How can a binder bury oily side chains without cutting their charged neighbours off from water? That is the problem posed by this patch of helices, strands and loops on a winged helix-turn-helix domain-containing protein from Pseudomonadota. Every structure and binding outcome here is computed, not measured.

Target: MRKVTIKAESLRAAGERFKRTWKTGQAEGEFITFENGDLMLQTLTRKRWELINTLMNRGAMGVRELARSVNRDPKNVHTDIAALKEIGLVTDIEGRVTVPYDEIDYIVARPKRTAVNA

Starting nanobody: EVQLVESGGGLVQPGGSLRLSCTASGMTYKILGMGWYRQAPGNQRELAATIESDGTTNYADSVKGRFTISRDKNTVYLQMNSLKPEDTAVYYCHLWAQPRPGIYLEYWGQGTQVTVSS

Backbone model:
């Protein structure tokens, strides 16, 4: 079972988590990290999630077949797939695209409140 | 589109040397760190050596004084001297990088076998 965690966190926080694996000798998992939640939502749109879900449910397929499956223009699906490949949520194996993870943890966490009275 | 191309593995006698290399291609923004992990049969993957973008290095205790990590632009090297049978493992190139501003990803090579045996 392969899992990826998608989250917003600062470069410092991501670096500290990464460097902990150097001290312990063990990875803490696989991550796709965005500097803020706005960038995360701009990148992982509703239409792109539909592609991810379709691939996870049906397995690897070509981009033209995927476009038919979601009833979308192949050019737009190709653009979305390219963006998903760039961040590692989709990979291309011999002309077929797939999601290489069995589970995706998509984390939206409340910022820790400072001492501010309401 | 980030690709890690590893080379330099092979069979060597105890006391011998090998030099691993790994080149990252397709990078479009920033490399934050590179390194080598290894996994012997039946064991968890463990750190061997890392080098950060500022030149800071880190080594597992088991390889200190025998292994030297270095980096020239997008290529990381692992010079392995005084090799022992317990160094037998698959060695994985590891890259921590930004494909775009604000996105942080880890990339792994396919691994190269190092075998230290008479």
């Amino acid at each position: 079972m392969r899992k990826v965690t998608i989250k917003a966190e600062s470069l410092r926080a991501a670096g500290e988590r990464f460097k902990r694996t150097w001290k312990t000798g063990q990875a803490e998992g696989e991550f796709i990290t965005f500097e803020n939640g706005d960038l995360m939502l701009q990148t992982l749109t509703r239409k792109r999630w539909e592609l991810i879900n379709t691939l996870m449910n049906r397995g690897a397929m070509g981009v033209r077949e995927l476009a038919r499956s979601v009833n979308r223009d192949p050019k737009n699906v190709h653009t979305d797939i390219a963006a998903l490949k760039e961040i590692g949520l989709v990979t291309d194996i011999e002309g077929r695209v797939t999601v290489p993870y069995d589970e995706i943890d998509y984390i939206v966490a409340r910022p820790k409140r400072t001492a501010v009275n309401a | 589109e980030v690709q890690l191309v590893e080379s330099g593995g092979g069979l060597v006698q105890p006391g011998g040397s090998l030099r691993l290399s790994c080149t990252a291609s397709g990078m479009t923004y920033k490399i934050l760190g590179m390194g080598w992990y290894r996994q012997a049969p039946g064991n968890q993957r463990e750190l061997a050596a890392t080098i950060e973008s500022d030149g800071t290095t880190n080594y597992a205790d088991s390889v200190k004084g025998r292994f030297t990590i270095s980096r020239d632009k997008n290529t990381v090297y692992l010079q392995m001297n005084s090799l022992k049978p317990e160094d037998t493992a698959v060695y994985y190139c590891h890259l921590w990088a930004q494909p775009r501003p604000g996105i942080y990803l880890e990339y792994w090579g396919q691994g190269t076998q190092v075998t230290v045996s008479s």

Numbering is sequential along each chain, with no antibody scheme. Each mutant is compared with the parent, the best design so far, and all swaps are in the binder.

Problem. True or false: E52D, in CDR2, changes predicted binding very little.

Solution. True, and the parent stays. E52 forms a salt bridge with target K19 and rests against target W22, while the shorter aspartate holds neither. These contacts appear dispensable.

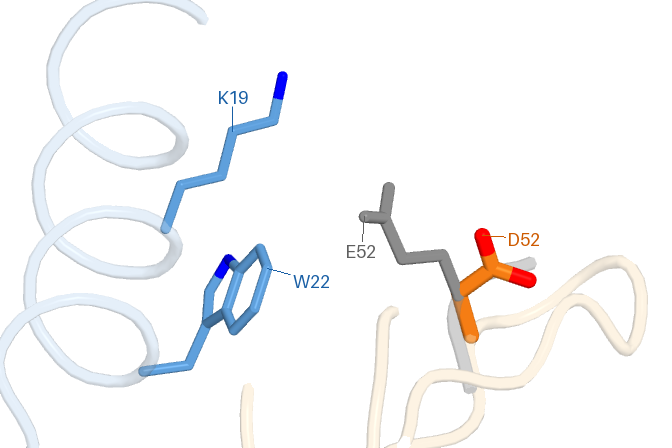
E52D beside target K19 and W22, with the old side chain gray, the new one orange and target residues blue. Only one of the repeated predictions is pictured each time, with dashes for its possible hydrogen bonds; the description keeps to bonds found in a majority of the models.

Problem. Does G33A, in CDR1, help or hurt?

Solution. It helps predicted binding and joins the parent. Glycine makes no lasting contact, but alanine's methyl group reaches target F18. Covering that hydrophobic ring probably outweighs the loss of binder E52's salt bridge.

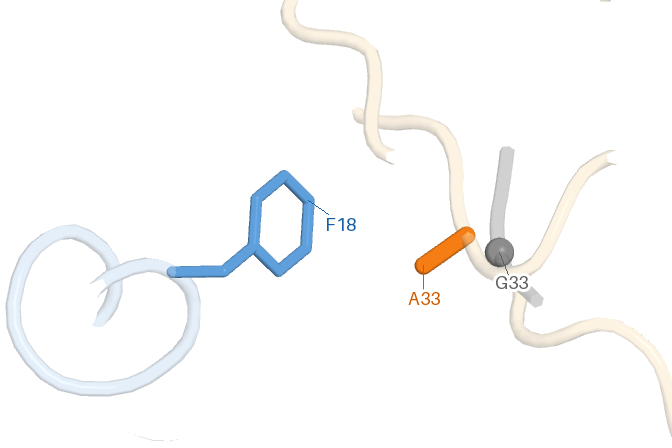
G33A with target F18.

Problem. Is binding enhanced by L105H, in CDR3?

Solution. No, it is predicted to be diminished. Histidine keeps leucine's contact with target I32 and adds a hydrogen bond to the backbone of target I87, but binder W108 loses its bond to target E30. A polar ring may suit these aliphatic neighbours poorly.

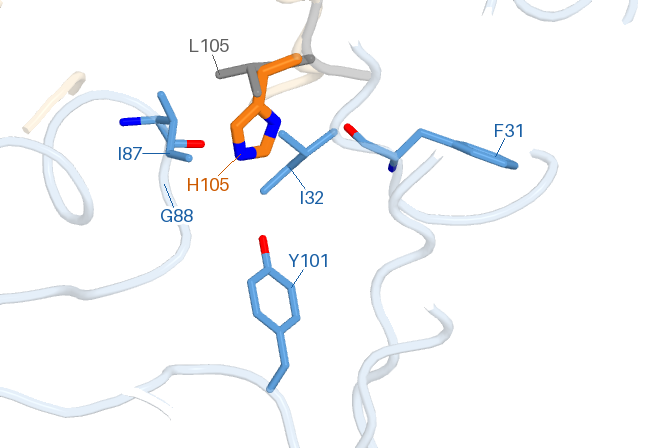
L105H near target F31, I32 and I87.

Problem. Evaluate T50S + I103L, in CDR2 and CDR3, against the parent.

Solution. The mutant probably underperforms. Serine still touches target W22, and leucine still meets target F34 and I87. However, binder E106 loses its backbone bond to target F31, suggesting a shifted loop. Neither swap can be blamed individually.

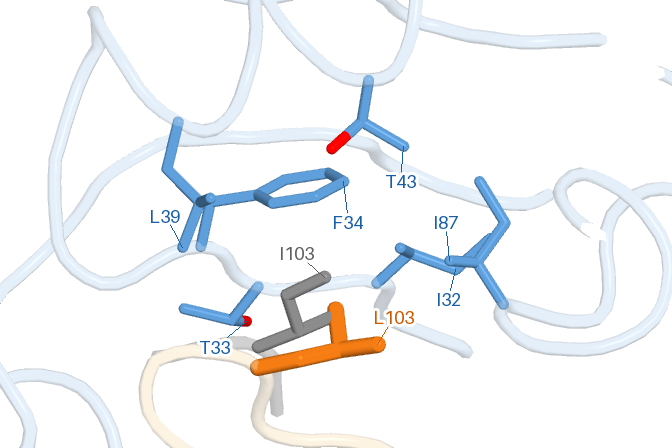
I103L among target F34, L39 and I87.

Problem. True or false: Y104P, in CDR3, barely changes predicted binding.

Solution. False; it deteriorates sharply, and no reliable complex emerges. Tyrosine lies against target L11 and E35 and pairs its backbone with target T33. Proline lacks an amide hydrogen and constrains the chain, so it plausibly disrupts that pairing.

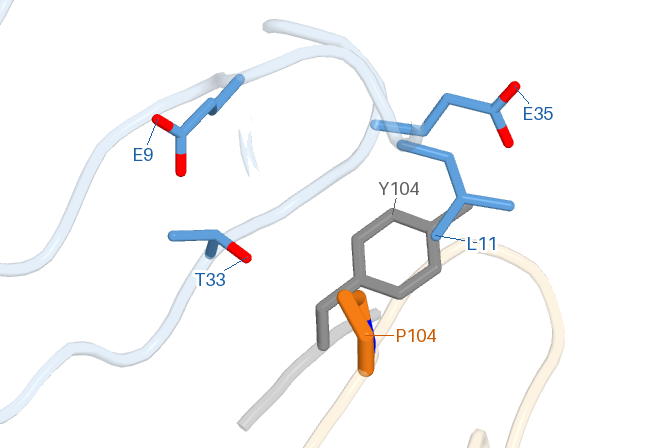
Y104P near target L11, T33 and E35.

Problem. Does Y107W, in CDR3, help or hurt?

Solution. It hurts in the prediction. Tyrosine leans on target E30, whereas the larger indole finds no steady partner. Binder E1 also leaves target K85 and T91, so the effect may extend beyond the loop.

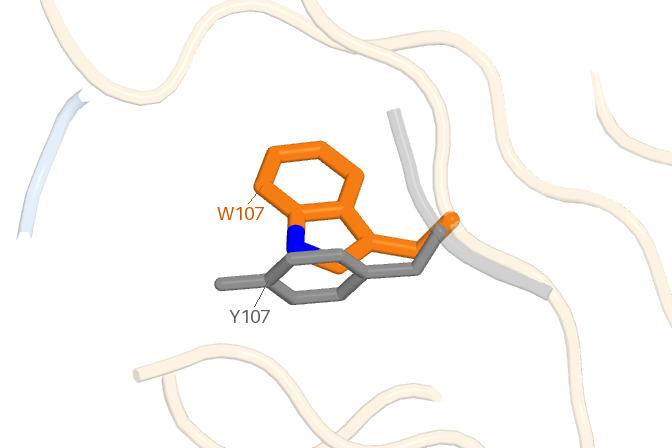
Y107W, with the old binder laid onto the new pose and no target residue near enough to draw.

Problem. Is binding enhanced by I103Y + E106D, both in CDR3?

Solution. No, predicted binding is greatly diminished, with no trustworthy placement of the binder. In the parent, I103 nestles against target F34 and I87, while E106 forms a salt bridge with target R17 and pairs with the backbone of target F31. Added bulk or shortened reach could be responsible.

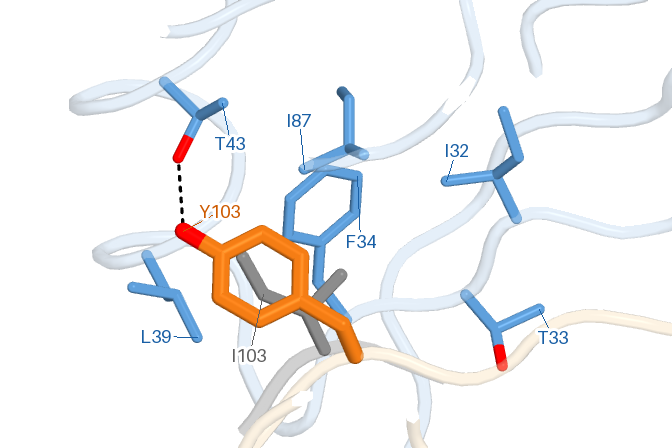
I103Y near target F34, L39 and I87.

Problem. Evaluate Y104L against the parent.

Solution. It probably matches the parent, which stays. Leucine gives up target E35 but retains the contact with target L11 and the backbone bond to target T33. An aromatic ring seems unnecessary here.

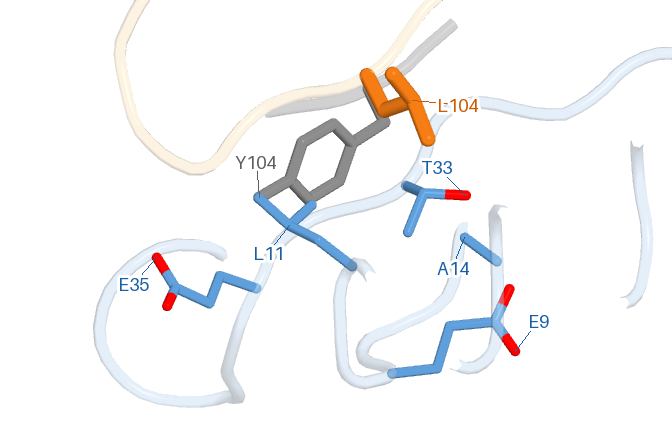
Y104L with target L11, T33 and E35.

Problem. True or false: L95Y + Y104R, both in CDR3, changes predicted binding very little.

Solution. False; it deteriorates. Position 95 loses its faint touch on target F18. Arginine keeps target L11 and the backbone pairing, adding hydrogen bonds to target E9 and T33 and a salt bridge to target E35. These may not repay the cost of shedding water, or Y95 may be at fault.

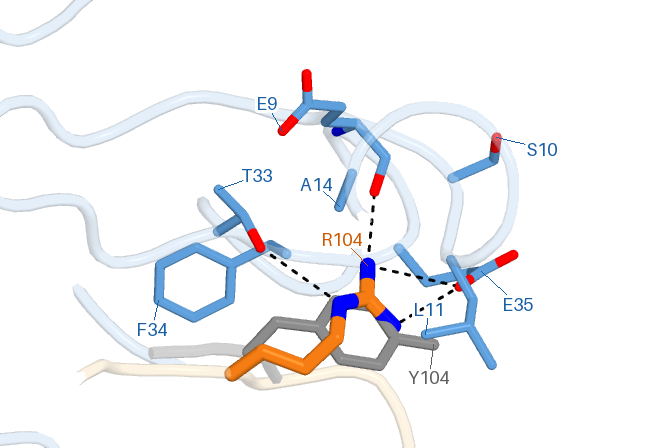
Y104R with target E9, L11, T33 and E35.

Problem. Does E106F + Y107N, in CDR3, help or hurt?

Solution. It helps predicted binding, and both swaps join the parent. Phenylalanine trades the salt bridge for packing on target A14 and R17 and keeps its hold on target F31. Asparagine only grazes target R2, E30 and Y101, while binder framework residues Y37 and R45 engage target A27. Better hydrophobic burial is a plausible cause, though neither swap is tested alone.

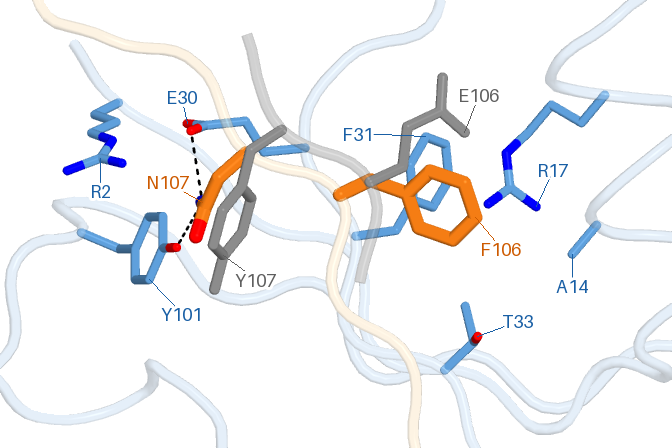
E106F + Y107N with target A14, R17, E30 and F31.

Problem. Is binding enhanced by L105H in this new parent?

Solution. No, it is predicted to fall steeply. Histidine again touches target I32, now without bonding to target I87, and the framework releases target A27. The ring seems a poor fit in either background.

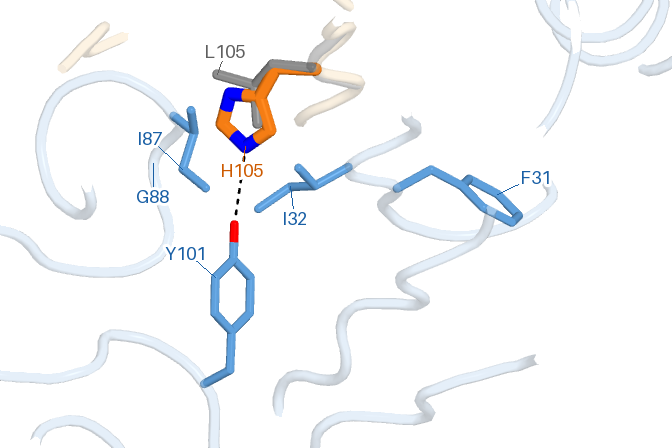
L105H beside target F31, I32 and I87.

Problem. Evaluate A97R, in CDR3, against the parent.

Solution. It probably underperforms by a wide margin. Alanine has no steady contact, and arginine merely brushes target E86 without a salt bridge. Binder A33 loses target F18, hinting that the long side chain disturbs nearby packing.

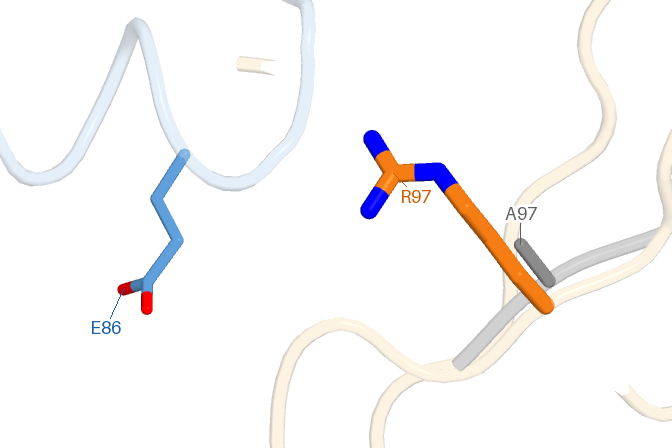
A97R with target E86.

Problem. True or false: L105F changes predicted binding very little.

Solution. False; it deteriorates badly. Phenylalanine touches target I32 as leucine does, while binder E52 and W108 lose target F18 and G29, respectively. Since this ring is nonpolar, shape looks more important than polarity alone.

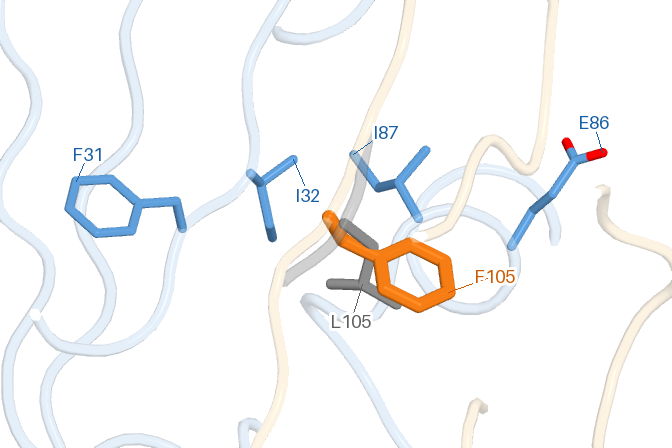
L105F near target F31, I32 and I87.

Problem. Does I103L + Y104V help or hurt?

Solution. It hurts predicted binding severely. Position 103 loses target L39, and position 104 loses target L11 despite keeping its backbone bond. Binder A33, T50 and E52 also leave target F18. Reduced hydrophobic cover may explain the drop, but the swaps cannot be separated.

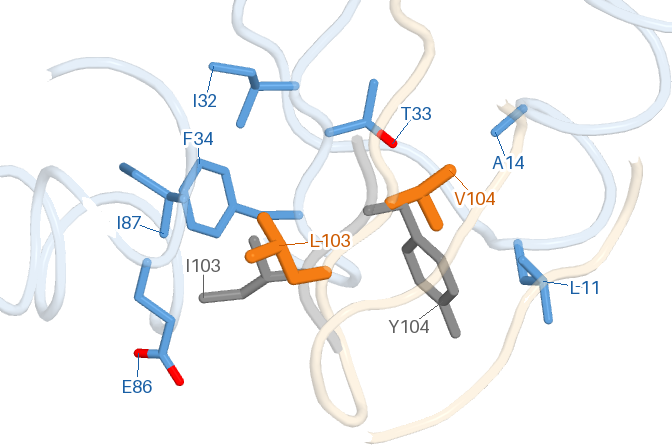
I103L + Y104V with target L11, T33, F34 and I87.

Problem. Is binding enhanced by L105Y?

Solution. No, a large decline is predicted. Tyrosine preserves the contact with target I32, but binder Y37 loses target T21 and A27. As with histidine and phenylalanine, a rigid ring may fit less well than leucine's branched chain.

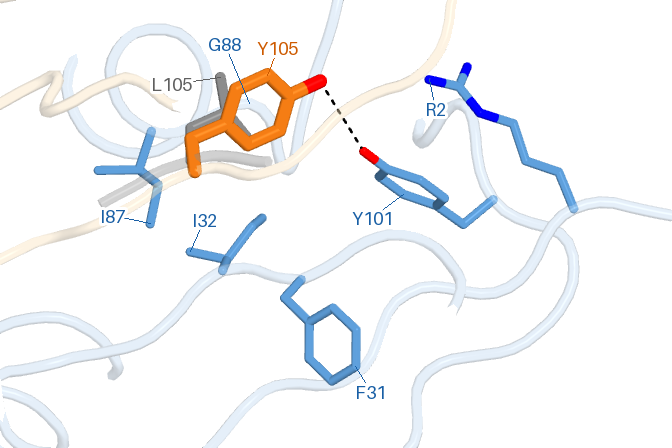
L105Y near target I32, I87 and Y101.

Problem. Evaluate I103Y alone against the parent.

Solution. It probably underperforms heavily. Isoleucine touches target F34, L39 and I87, whereas tyrosine misses L39. This swap is damaging even without E106D, perhaps because the hollow favors a compact side chain.

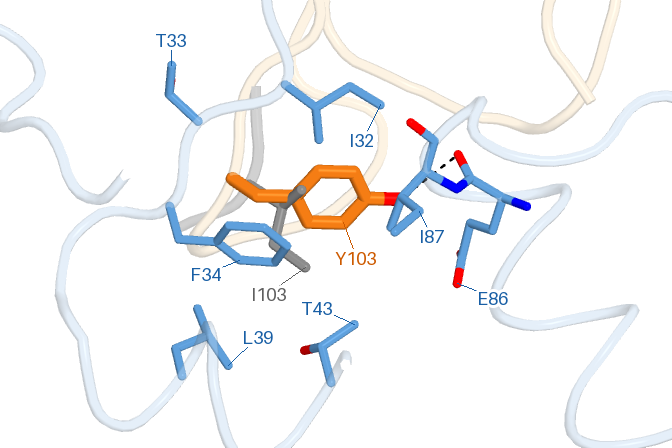
I103Y among target F34, L39 and I87.

Problem. True or false: P99V, in CDR3, changes predicted binding very little.

Solution. False; it improves, and V99 joins the parent. Proline rests on target E86, while valine meets target I87, probably a better partner for a hydrocarbon side chain. Binder F106 also shifts from target R17 to F18.

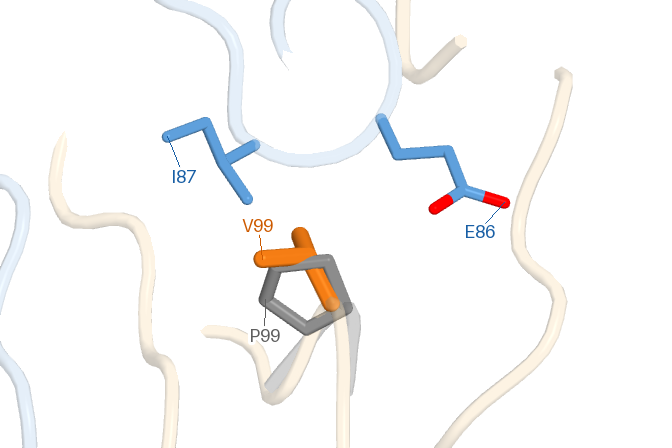
P99V with target E86 and I87.

Problem. Does L32G + H94Y, in CDR1 and CDR3, help or hurt?

Solution. It hurts in the prediction. Glycine gives up a marginal contact with target L11. Tyrosine presses on target F18, which histidine only skims, but binder F106 loses that ring. The two may compete for it, or glycine may loosen CDR1.

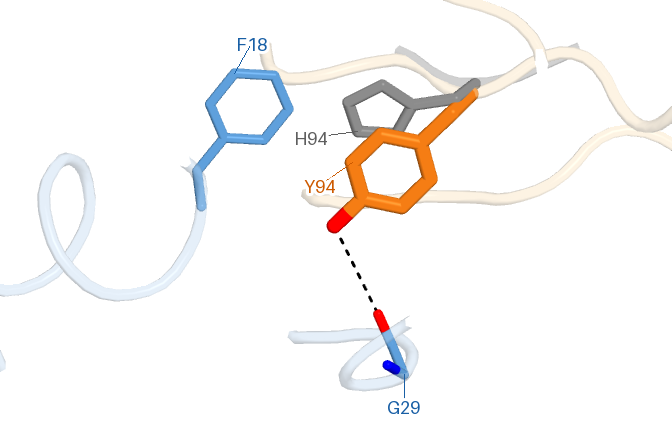
H94Y with target F18 and G29.

The best design carries G33A + P99V + E106F + Y107N. It has a confidently modelled interface and is predicted to bind far better than the starting nanobody.

Final nanobody: EVQLVESGGGLVQPGGSLRLSCTASGMTYKILAMGWYRQAPGNQRELAATIESDGTTNYADSVKGRFTISRDKNTVYLQMNSLKPEDTAVYYCHLWAQVRPGIYLFNWGQGTQVTVSS

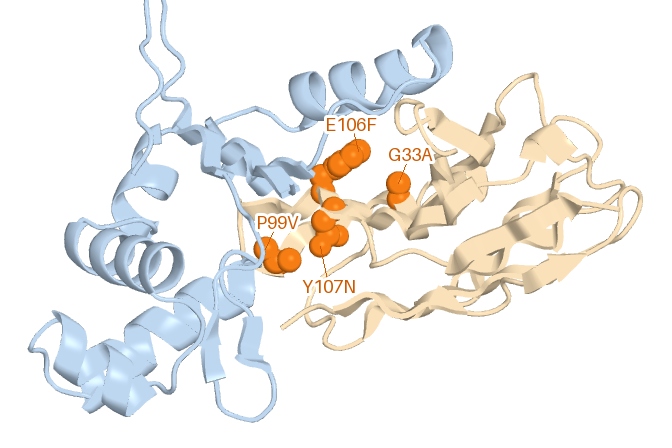
The final complex, with the target pale blue, the binder pale orange and the changed side chains as orange spheres.

The predictions favor a CDR3 whose backbone pairs with the target, joining binder G102, Y104 and F106 to target E35, T33 and F31, respectively. Hydrophobic packing surrounds this pairing. Binder A33, W96 and F106 cover target F18, binder L47 and its CDR2 neighbours cover target W22, and binder R100 adds a salt bridge to target E86.

In the binder, they favor a small methyl group at 33, valine at 99, isoleucine at 103, leucine at 105, and phenylalanine at 106 together with asparagine at 107. At 104, tyrosine or leucine can reach target L11. They disfavor rings at 105, tyrosine at 103, proline at 104, arginine at 97 and tryptophan at 107. Extra polar bonds do not reliably help, and the modelled preference is for well-fitted nonpolar side chains that leave the backbone pairing intact.